# Designing a minibinder against a DUF4249 family protein

The target is a DUF4249 family protein from Bacteroidota, and the sequence used here may cover only one domain. The binding site consists mostly of β-strands and their adjoining loops, with a small helical contribution.

Target sequence: MKKLISLWLILIVFASCKKHSDYQLRILIRNGTDSLLTVTLYPKPDNMRIGKYIYSDIFQVYKDTTFAPDARLGSELFVTKDISIEPHLLAARIFDSIHVKLSSGKTLFRFSPSGAINYPKNLFTDRSAWVYEKNRFELVKMWRDYYIESDDYIFVFTGGN

Starting minibinder, 63 residues: MKKRKVKSKQITQFPLNGKKIEANITAFEDGDDVDVDLYGNIDDYDEAEEKAVEIYRKAMKNQ

A model of the two together, with the target as the first chain:
């Protein structure tokens, strides 16, 4: 009796200690300047479905977004699960172009699959333009550990130099 | 009831009590308030929101 109860309790505790994680893949734009950055998104009219996810409605809500130094343009921009795709290819599937302006200047930086204007790297064609960052957000101090694991690919905009 | 026009959206990450917190901050054209969505292992949601708003307002003020 006591031996069987102890073994059953050990099995229950072991099963209850299993980690649970959700996964996301994000492509983000980070403001690497000391000025406000305004990003304008030009989504493709038909907006591509990538695996289980649809991106079109979210991106049209946030066409013109201004954000602070070191901040990143929203998790709502590119959120996906269970997809393996290179960040520049994913961006090219979603958008026709992306425009960037600094509040401190008049230069318009334009990115499209055909090229970049006023910027040395193209977020649509250059994998090297994207920096990988693995993030893990631990949630709740419950008996079930819960984590969001995020593969973040970040285009760090540093200005036109 | 009415949909508010978004002025900006941004993601800020910061440490709080030894844990990494992510805040998604939405600002609106019709007011000075912000909407804050928090992610991470958070013991005190009011403390985390206050920190996120402080970081946001300092960053936007220094422009």
């Amino acid at each position: 009796m006591k031996k069987l109860i102890s073994l059953w309790l050990i099995l229950i505790v072991f099963a209850s200690c299993k980690k649970h994680s959700d996964y996301q893949l994000r492509i983000l734009i980070r403001n690497g300047t000391d000025s406000l950055l305004t990003v304008t998104l030009y989504p493709k009219p038909d907006n591509m479905r990538i695996g289980k996810y649809i991106y079109s409605d979210i991106f049209q809500v946030y066409k013109d977004t201004t954000f602070a130094p070191d901040a990143r343009l929203g998790s709502e921009l590119f959120v996906t699960k269970d997809i393996s795709i290179e960040p520049h290819l994913l961006a090219a599937r979603i958008f026709d172009s992306i425009h960037v302006k600094l509040s401190s200047g008049k230069t318009l930086f334009r990115f499209s699959p055909s090229g970049a204007i006023n910027y040395p790297k193209n977020l649509f064609t250059d994998r090297s333009a994207w920096v990988y960052e693995k993030n893990r957000f631990e949630l709740v101090k419950m008996w079930r550990d819960y984590y969001i694991e995020s593969d973040d690919y970040i285009f760090v905009f540093t200005g036109g130099n | 009831m009415k949909k508010r026009k978004v002025k900006s959206k941004q993601i800020t990450q910061f440490p709080l009590n030894g844990k990494k917190i992510e805040a998604n901050i939405t600002a609106f054209e019709d007011g000075d308030d912000v909407d804050v969505d928090l992610y991470g292992n958070i013991d005190d949601y009011d403390e985390a929101e206050e920190k996120a708003v402080e970081i946001y307002r300092k960053a936007m003020k220094n422009q």

All structures and binding effects described here are computed, and would need confirming by experiment. Each variant is built on and compared with the reference, meaning the best design so far.

## The target's Arg26 patch and the binder's first strand

E22I makes predicted affinity fall steeply. In the reference, Glu22 on the binder's second strand forms a salt bridge with target Arg26 and lies against target Phe137. Isoleucine cannot pair with the arginine, which may be why the variant has no reliable binding pose.

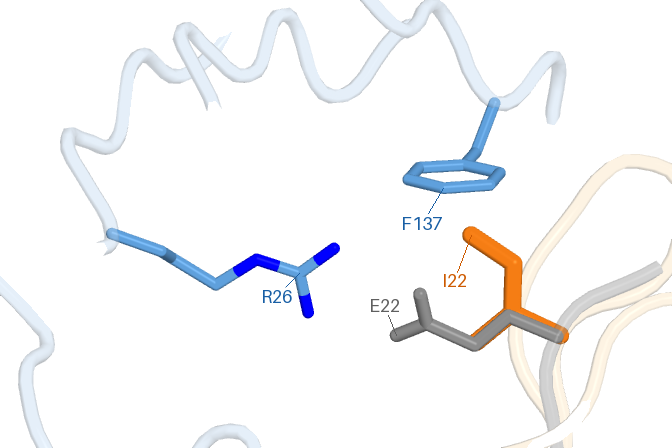
E22I laid onto the reference pose near target Arg26 and Phe137, with the old side chain gray, the new one orange and target residues blue. Dashes in these pictures mark polar contacts in a single prediction; the text goes by what most predictions agree on, which may be fewer bonds.

S8A/K9E underperforms in silico. Binder position 8 only grazes target Thr65 and Thr66 as either residue. Like the lysine it replaces, Glu9 rests on target Tyr62, but it adds a hydrogen bond to that residue and a backbone bond to target Thr66. Binder Lys3 also gains a salt bridge with target Asp57. These gains do not explain the decline.

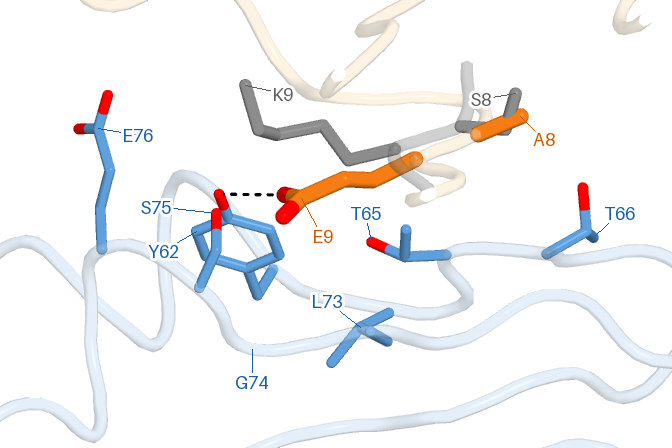
S8A/K9E beside target Tyr62, Thr65 and Thr66.

With E22D/Q63H, the modelled interaction gets much weaker, and no dependable pose remains. Aspartate keeps the charge at binder position 22 but is one carbon shorter, so it may reach target Arg26 poorly. The binder's terminal Gln63, which lay against target Ser35 and Leu36, changes too, so the cause is not isolated.

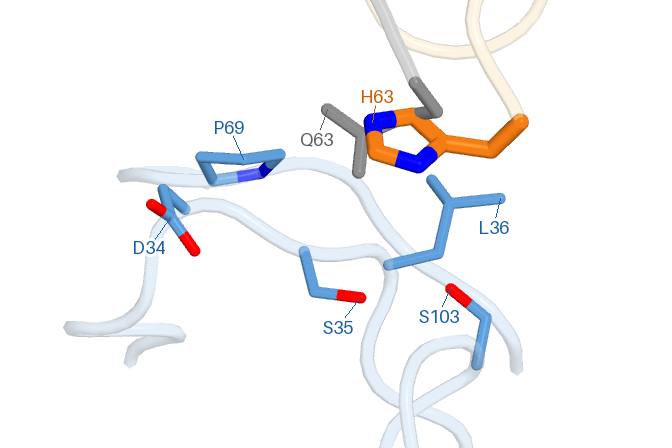
Q63H near target Asp34, Ser35 and Leu36.

E22K is predicted to destabilize the complex severely. A positive charge now replaces the partner of target Arg26, plausibly turning attraction into repulsion, and the binder cannot be placed with confidence.

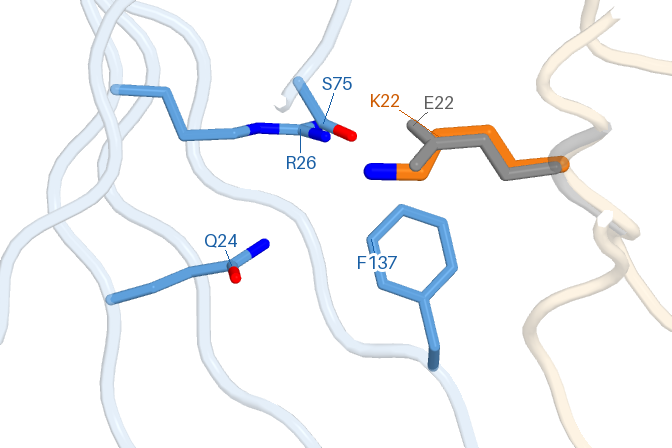
E22K superimposed on the reference pose, with target Arg26 and Phe137.

## The flank around target Phe137 and Glu138

N41S leaves predicted affinity essentially unchanged. Asn41, in a binder loop, packs against target Glu138 and shares a backbone hydrogen bond with it, whereas serine hardly reaches it. That contact appears dispensable, and the starting design stays the reference.

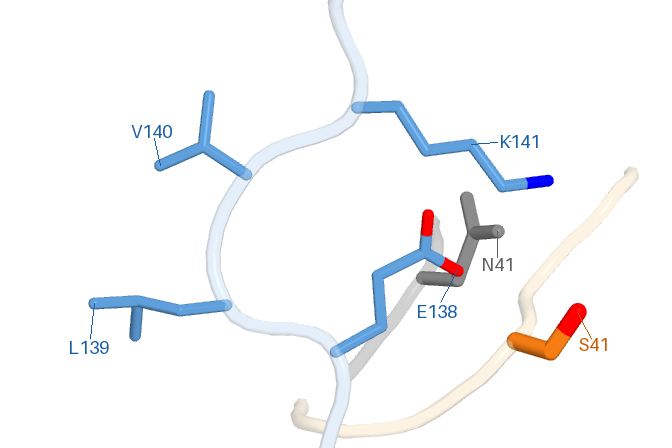
N41S next to target Glu138 and Leu139.

N24Q/Y39V performs about as well as the reference in silico. Binder Asn24 has no lasting contact, while the longer glutamine hydrogen-bonds to target Glu76. On the binder's third strand, Tyr39 only brushes target Leu139 and Ile148, and valine sits against target Phe137 instead. The new contacts bring no net benefit, and neither substitution is kept.

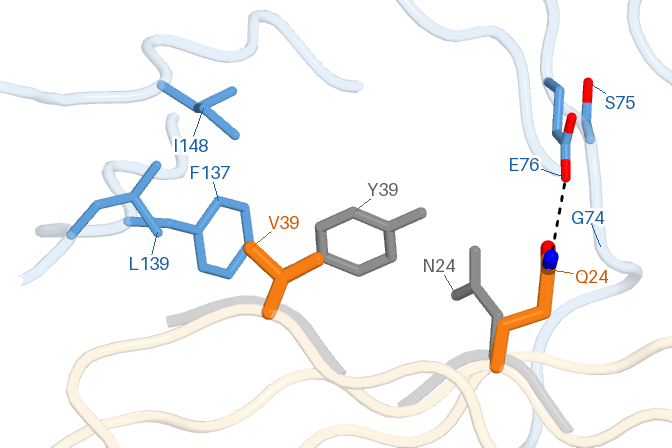
N24Q/Y39V with target Glu76, Phe137, Leu139 and Ile148.

For E22F/N24Q, predicted affinity falls sharply and the pose becomes uncertain. Phenylalanine might pack with target Phe137, but it cannot supply the salt bridge to target Arg26. Since N24Q was tolerated in the previous variant, E22F is the likelier cause.

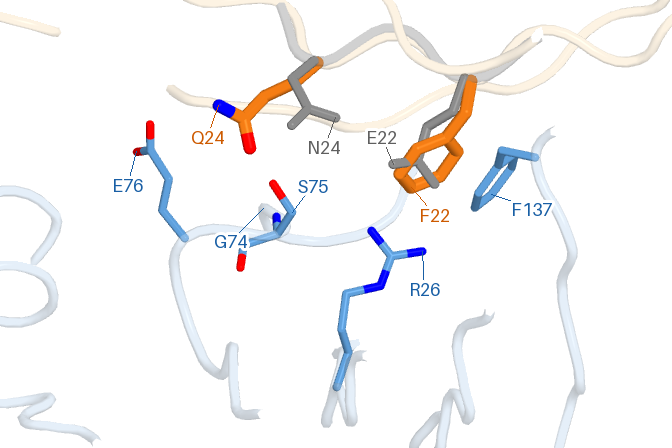
E22F/N24Q overlaid on the reference pose near target Arg26, Glu76 and Phe137.

## The middle of the first strand and the binder's Asp43 loop

Q10L weakens the modelled interaction and leaves no trustworthy pose. Binder Gln10 lies against target Phe67 and Ala71 while hydrogen-bonding to the backbone of target Ala68. Leucine suits nonpolar neighbors but lacks the amide, suggesting that packing alone is insufficient here.

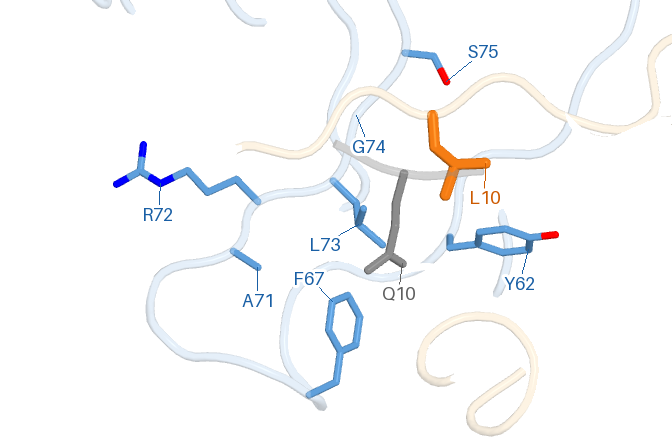
Q10L among target Phe67, Ala71 and Arg72.

D43E has no appreciable effect on predicted affinity and is not adopted. Neither acid at this binder loop position makes a steady target contact, so the extra length has little to act on.

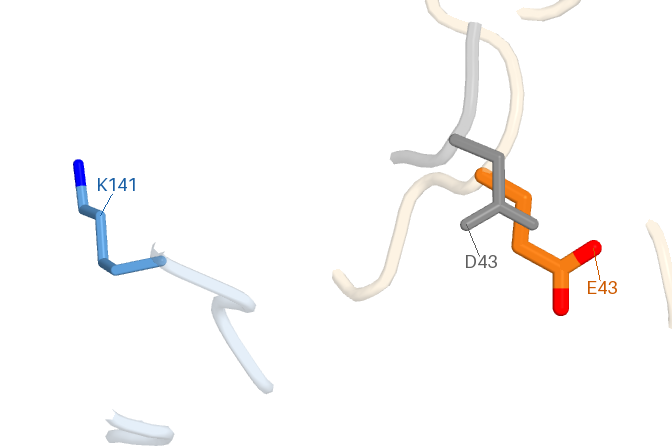
D43E near target Lys141.

I11V/D43L underperforms badly in silico, with no convincing pose. Binder Ile11 pairs with the backbone of target Arg72 and packs against that residue. Valine has one carbon fewer for this packing, while leucine removes a charge from a loop that makes no steady contact at position 43. The trimmed side chain is the more direct suspect, but neither substitution is tested alone.

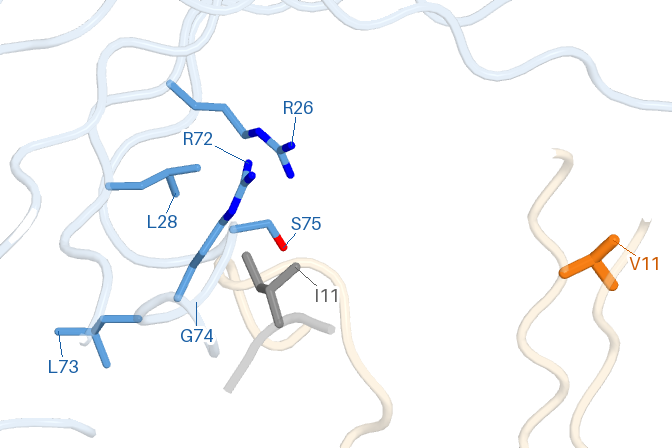
I11V placed on the reference pose, with target Arg72, Leu73 and Gly74.

Q10F is predicted to destabilize the complex greatly, again leaving the binder's placement unresolved. Like leucine, phenylalanine cannot make the side-chain hydrogen bond to target Ala68. Its bulk may also crowd target Phe67 and Ala71, which would account for the larger penalty.

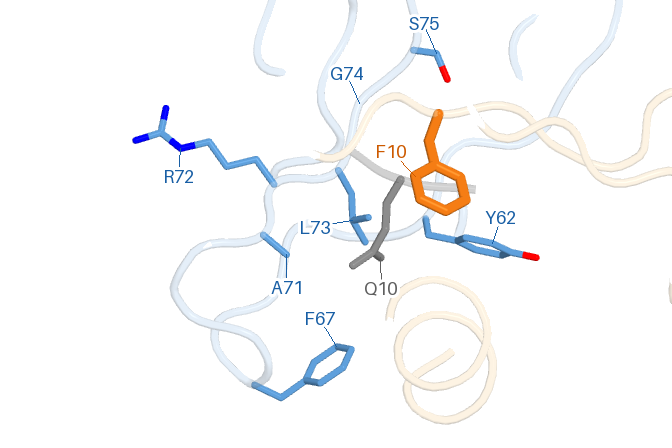
Q10F beside target Phe67, Ala71 and Arg72.

## Along the target's Tyr62, Thr66 and Arg72 surface

With Q13Y, predicted affinity rises. Gln13 on the binder's first strand only skims a patch that includes target Arg26, Arg72 and Phe137. Tyrosine hydrogen-bonds to Arg26 and packs against the other two, so a ring with a polar tip seems well matched to this mix of arginines and an aromatic. Binder Ser8 also gains a hydrogen bond to the backbone of target Thr66. This variant becomes the reference.

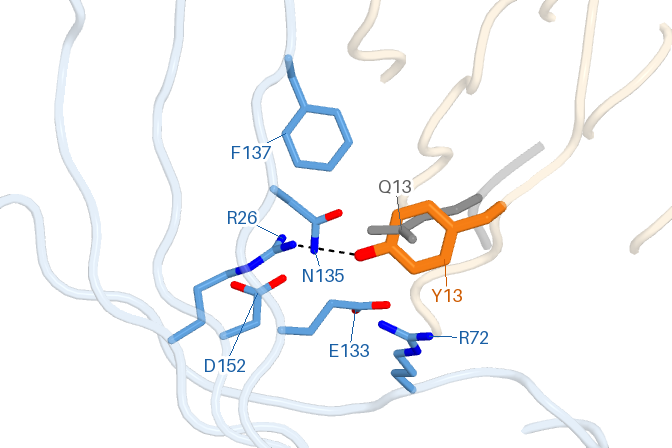
Q13Y with target Arg26, Arg72, Asn135 and Phe137.

K9A/T12I outperforms that reference in silico. Binder Lys9 only packed against target Tyr62. Alanine keeps this contact, adds packing on target Gly74, and forms backbone hydrogen bonds with target Thr66 and Gly74. Binder position 12 barely reaches target Ala71 before or after.

Elsewhere, binder Ser8 trades its hydrogen bond to target Thr66 for packing, binder Asn24 bonds to the backbone of target Gly74, and binder Met60 loses contact with target Ala68. A small residue at position 9 may let the strand settle closer, although the two substitutions are not separated. Both are carried forward.

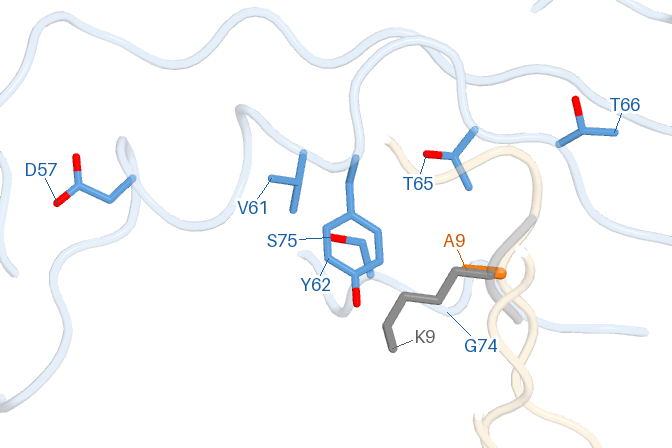
K9A near target Tyr62, Thr66 and Gly74.

Under V6Y/A9Q, the modelled interaction gets weaker. Val6, in a binder loop, packs against target Val61 and Tyr62 and makes a backbone bond to Val61; tyrosine retains only the Val61 packing. Binder Gln9 touches target Ile58 but gives up all of alanine's contacts, and binder Lys7 loses its backbone pairing with target Thr66. The larger side chains appear to disturb the strand pairing, though either could be responsible.

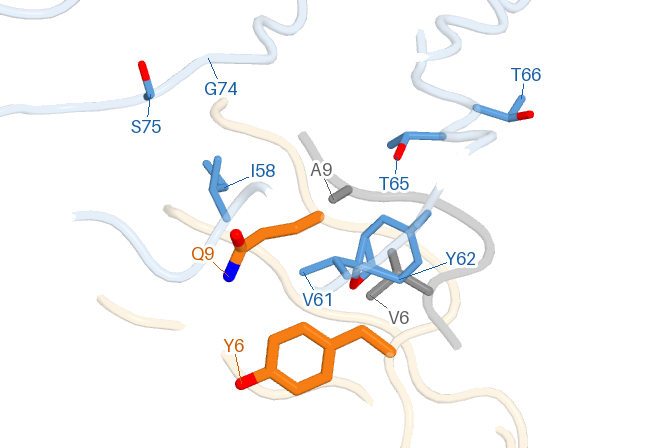
V6Y/A9Q with target Ile58, Val61, Tyr62 and Thr66.

Q10N is predicted to stabilize the complex. Asparagine preserves both the packing on target Phe67 and Ala71 and the hydrogen bond to the backbone of target Ala68. Binder Met60 regains contact with Ala68, while binder Asn24 loses its bond to target Gly74. The shorter amide may fit more snugly, but the contacts do not settle this. Q10N joins the reference.

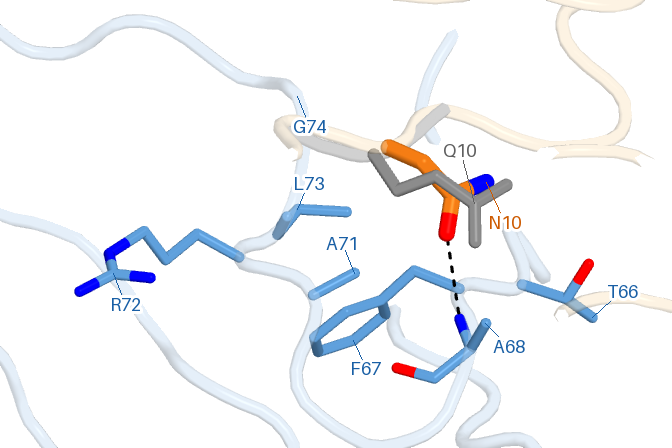
Q10N beside target Phe67, Ala68 and Ala71.

## The start of the first strand and the binder's Gly40 loop

K7D leaves the modelled interaction about as strong as before and is not kept. Binder Lys7 makes two hydrogen bonds to target Thr66 through its backbone, and aspartate retains the backbone-to-backbone one. Tolerance of a charge reversal suggests that the side chain matters little.

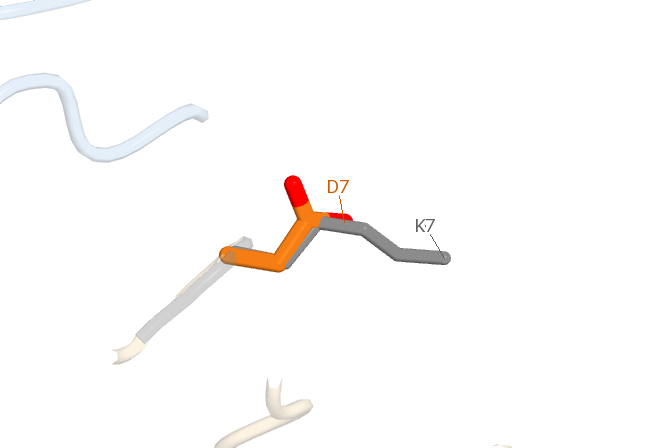
K7D, with no target residue close enough to be drawn.

S8R/A9R brings a large fall in predicted affinity, and no credible pose emerges. Binder Ser8 only grazes target Thr65 and Thr66, but binder Ala9 sits close against target Tyr62 and Gly74. Two long, charged side chains probably obstruct this approach, though their separate effects are unknown.

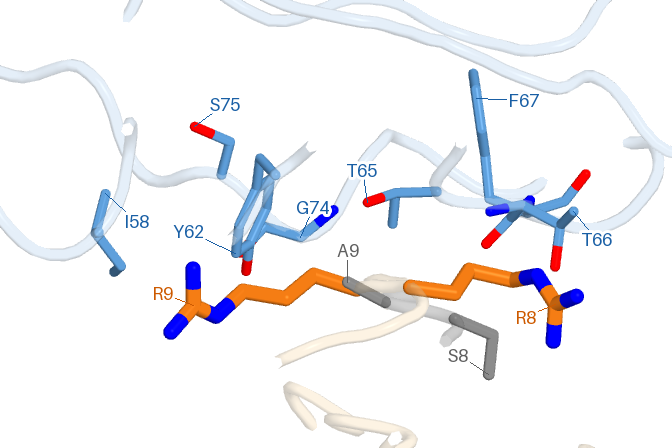
S8R/A9R laid onto the reference pose near target Tyr62, Thr65, Thr66 and Gly74.

K7S matches the reference in silico and does not replace it. Like aspartate, serine keeps the backbone pairing with target Thr66, again pointing to a main-chain role for this binder position.

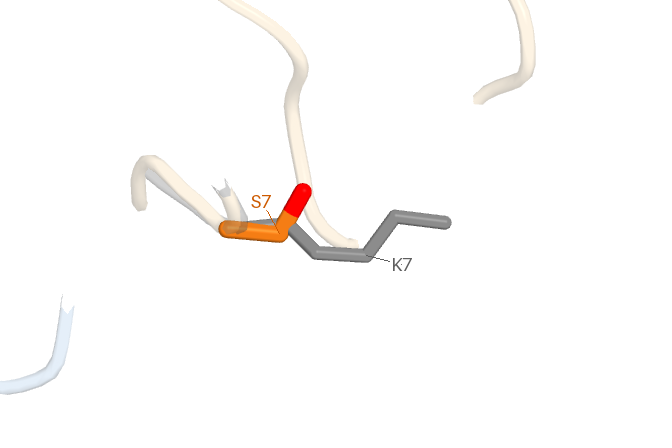
K7S, shown without target residues because none lies near enough.

G40L is predicted to destabilize the complex strongly, leaving no well-defined pose. Binder Gly40 makes only slight contact with target Glu138 and Leu139. Leucine may collide with them, or the loop may need a backbone conformation that glycine adopts more easily.

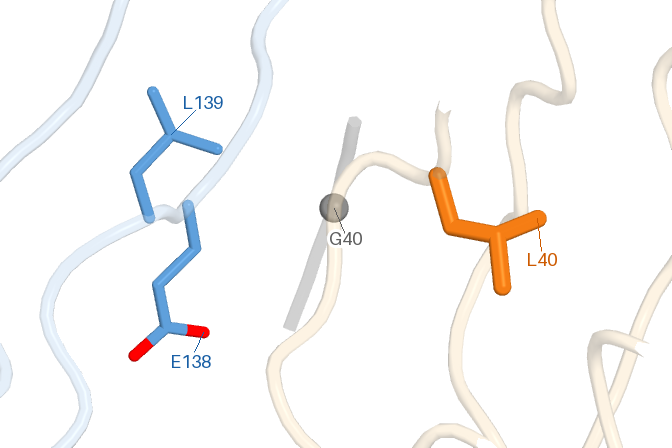
G40L superimposed on the reference pose beside target Glu138 and Leu139.

## The whole interface

The best design carries K9A/Q10N/T12I/Q13Y. It far outperforms the starting design in silico, and its interface is predicted with confidence.

Final sequence: MKKRKVKSANIIYFPLNGKKIEANITAFEDGDDVDVDLYGNIDDYDEAEEKAVEIYRKAMKNQ

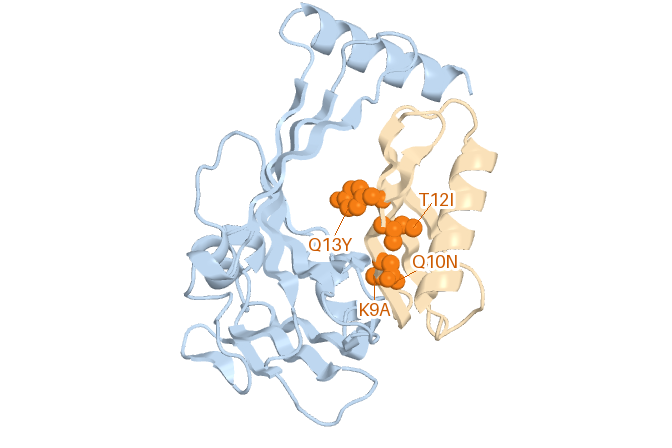
The final complex, with the target pale blue, the binder pale orange and side chains that differ from the start shown as orange spheres.

The predictions favor a binder strand whose positions 7, 9 and 11 pair with the backbone of target Thr66, Gly74 and Arg72. Binder position 9 does best as alanine, although it is only ever changed alongside another residue. Position 10 prefers a short amide that can bond to target Ala68. Val6 and Ile11 are worth keeping for their packing on target Tyr62 and Arg72, respectively, with the same caveat about paired substitutions.

At target Arg26 and Phe137, the predictions favor binder Tyr13 and Glu22, each combining a polar bond with packing. Binder positions 7, 41 and 43 tolerate the polar replacements tried singly. The changes to avoid are replacing the binder's Glu22, putting leucine or phenylalanine at position 10, crowding positions 8 and 9, and adding bulk at Gly40.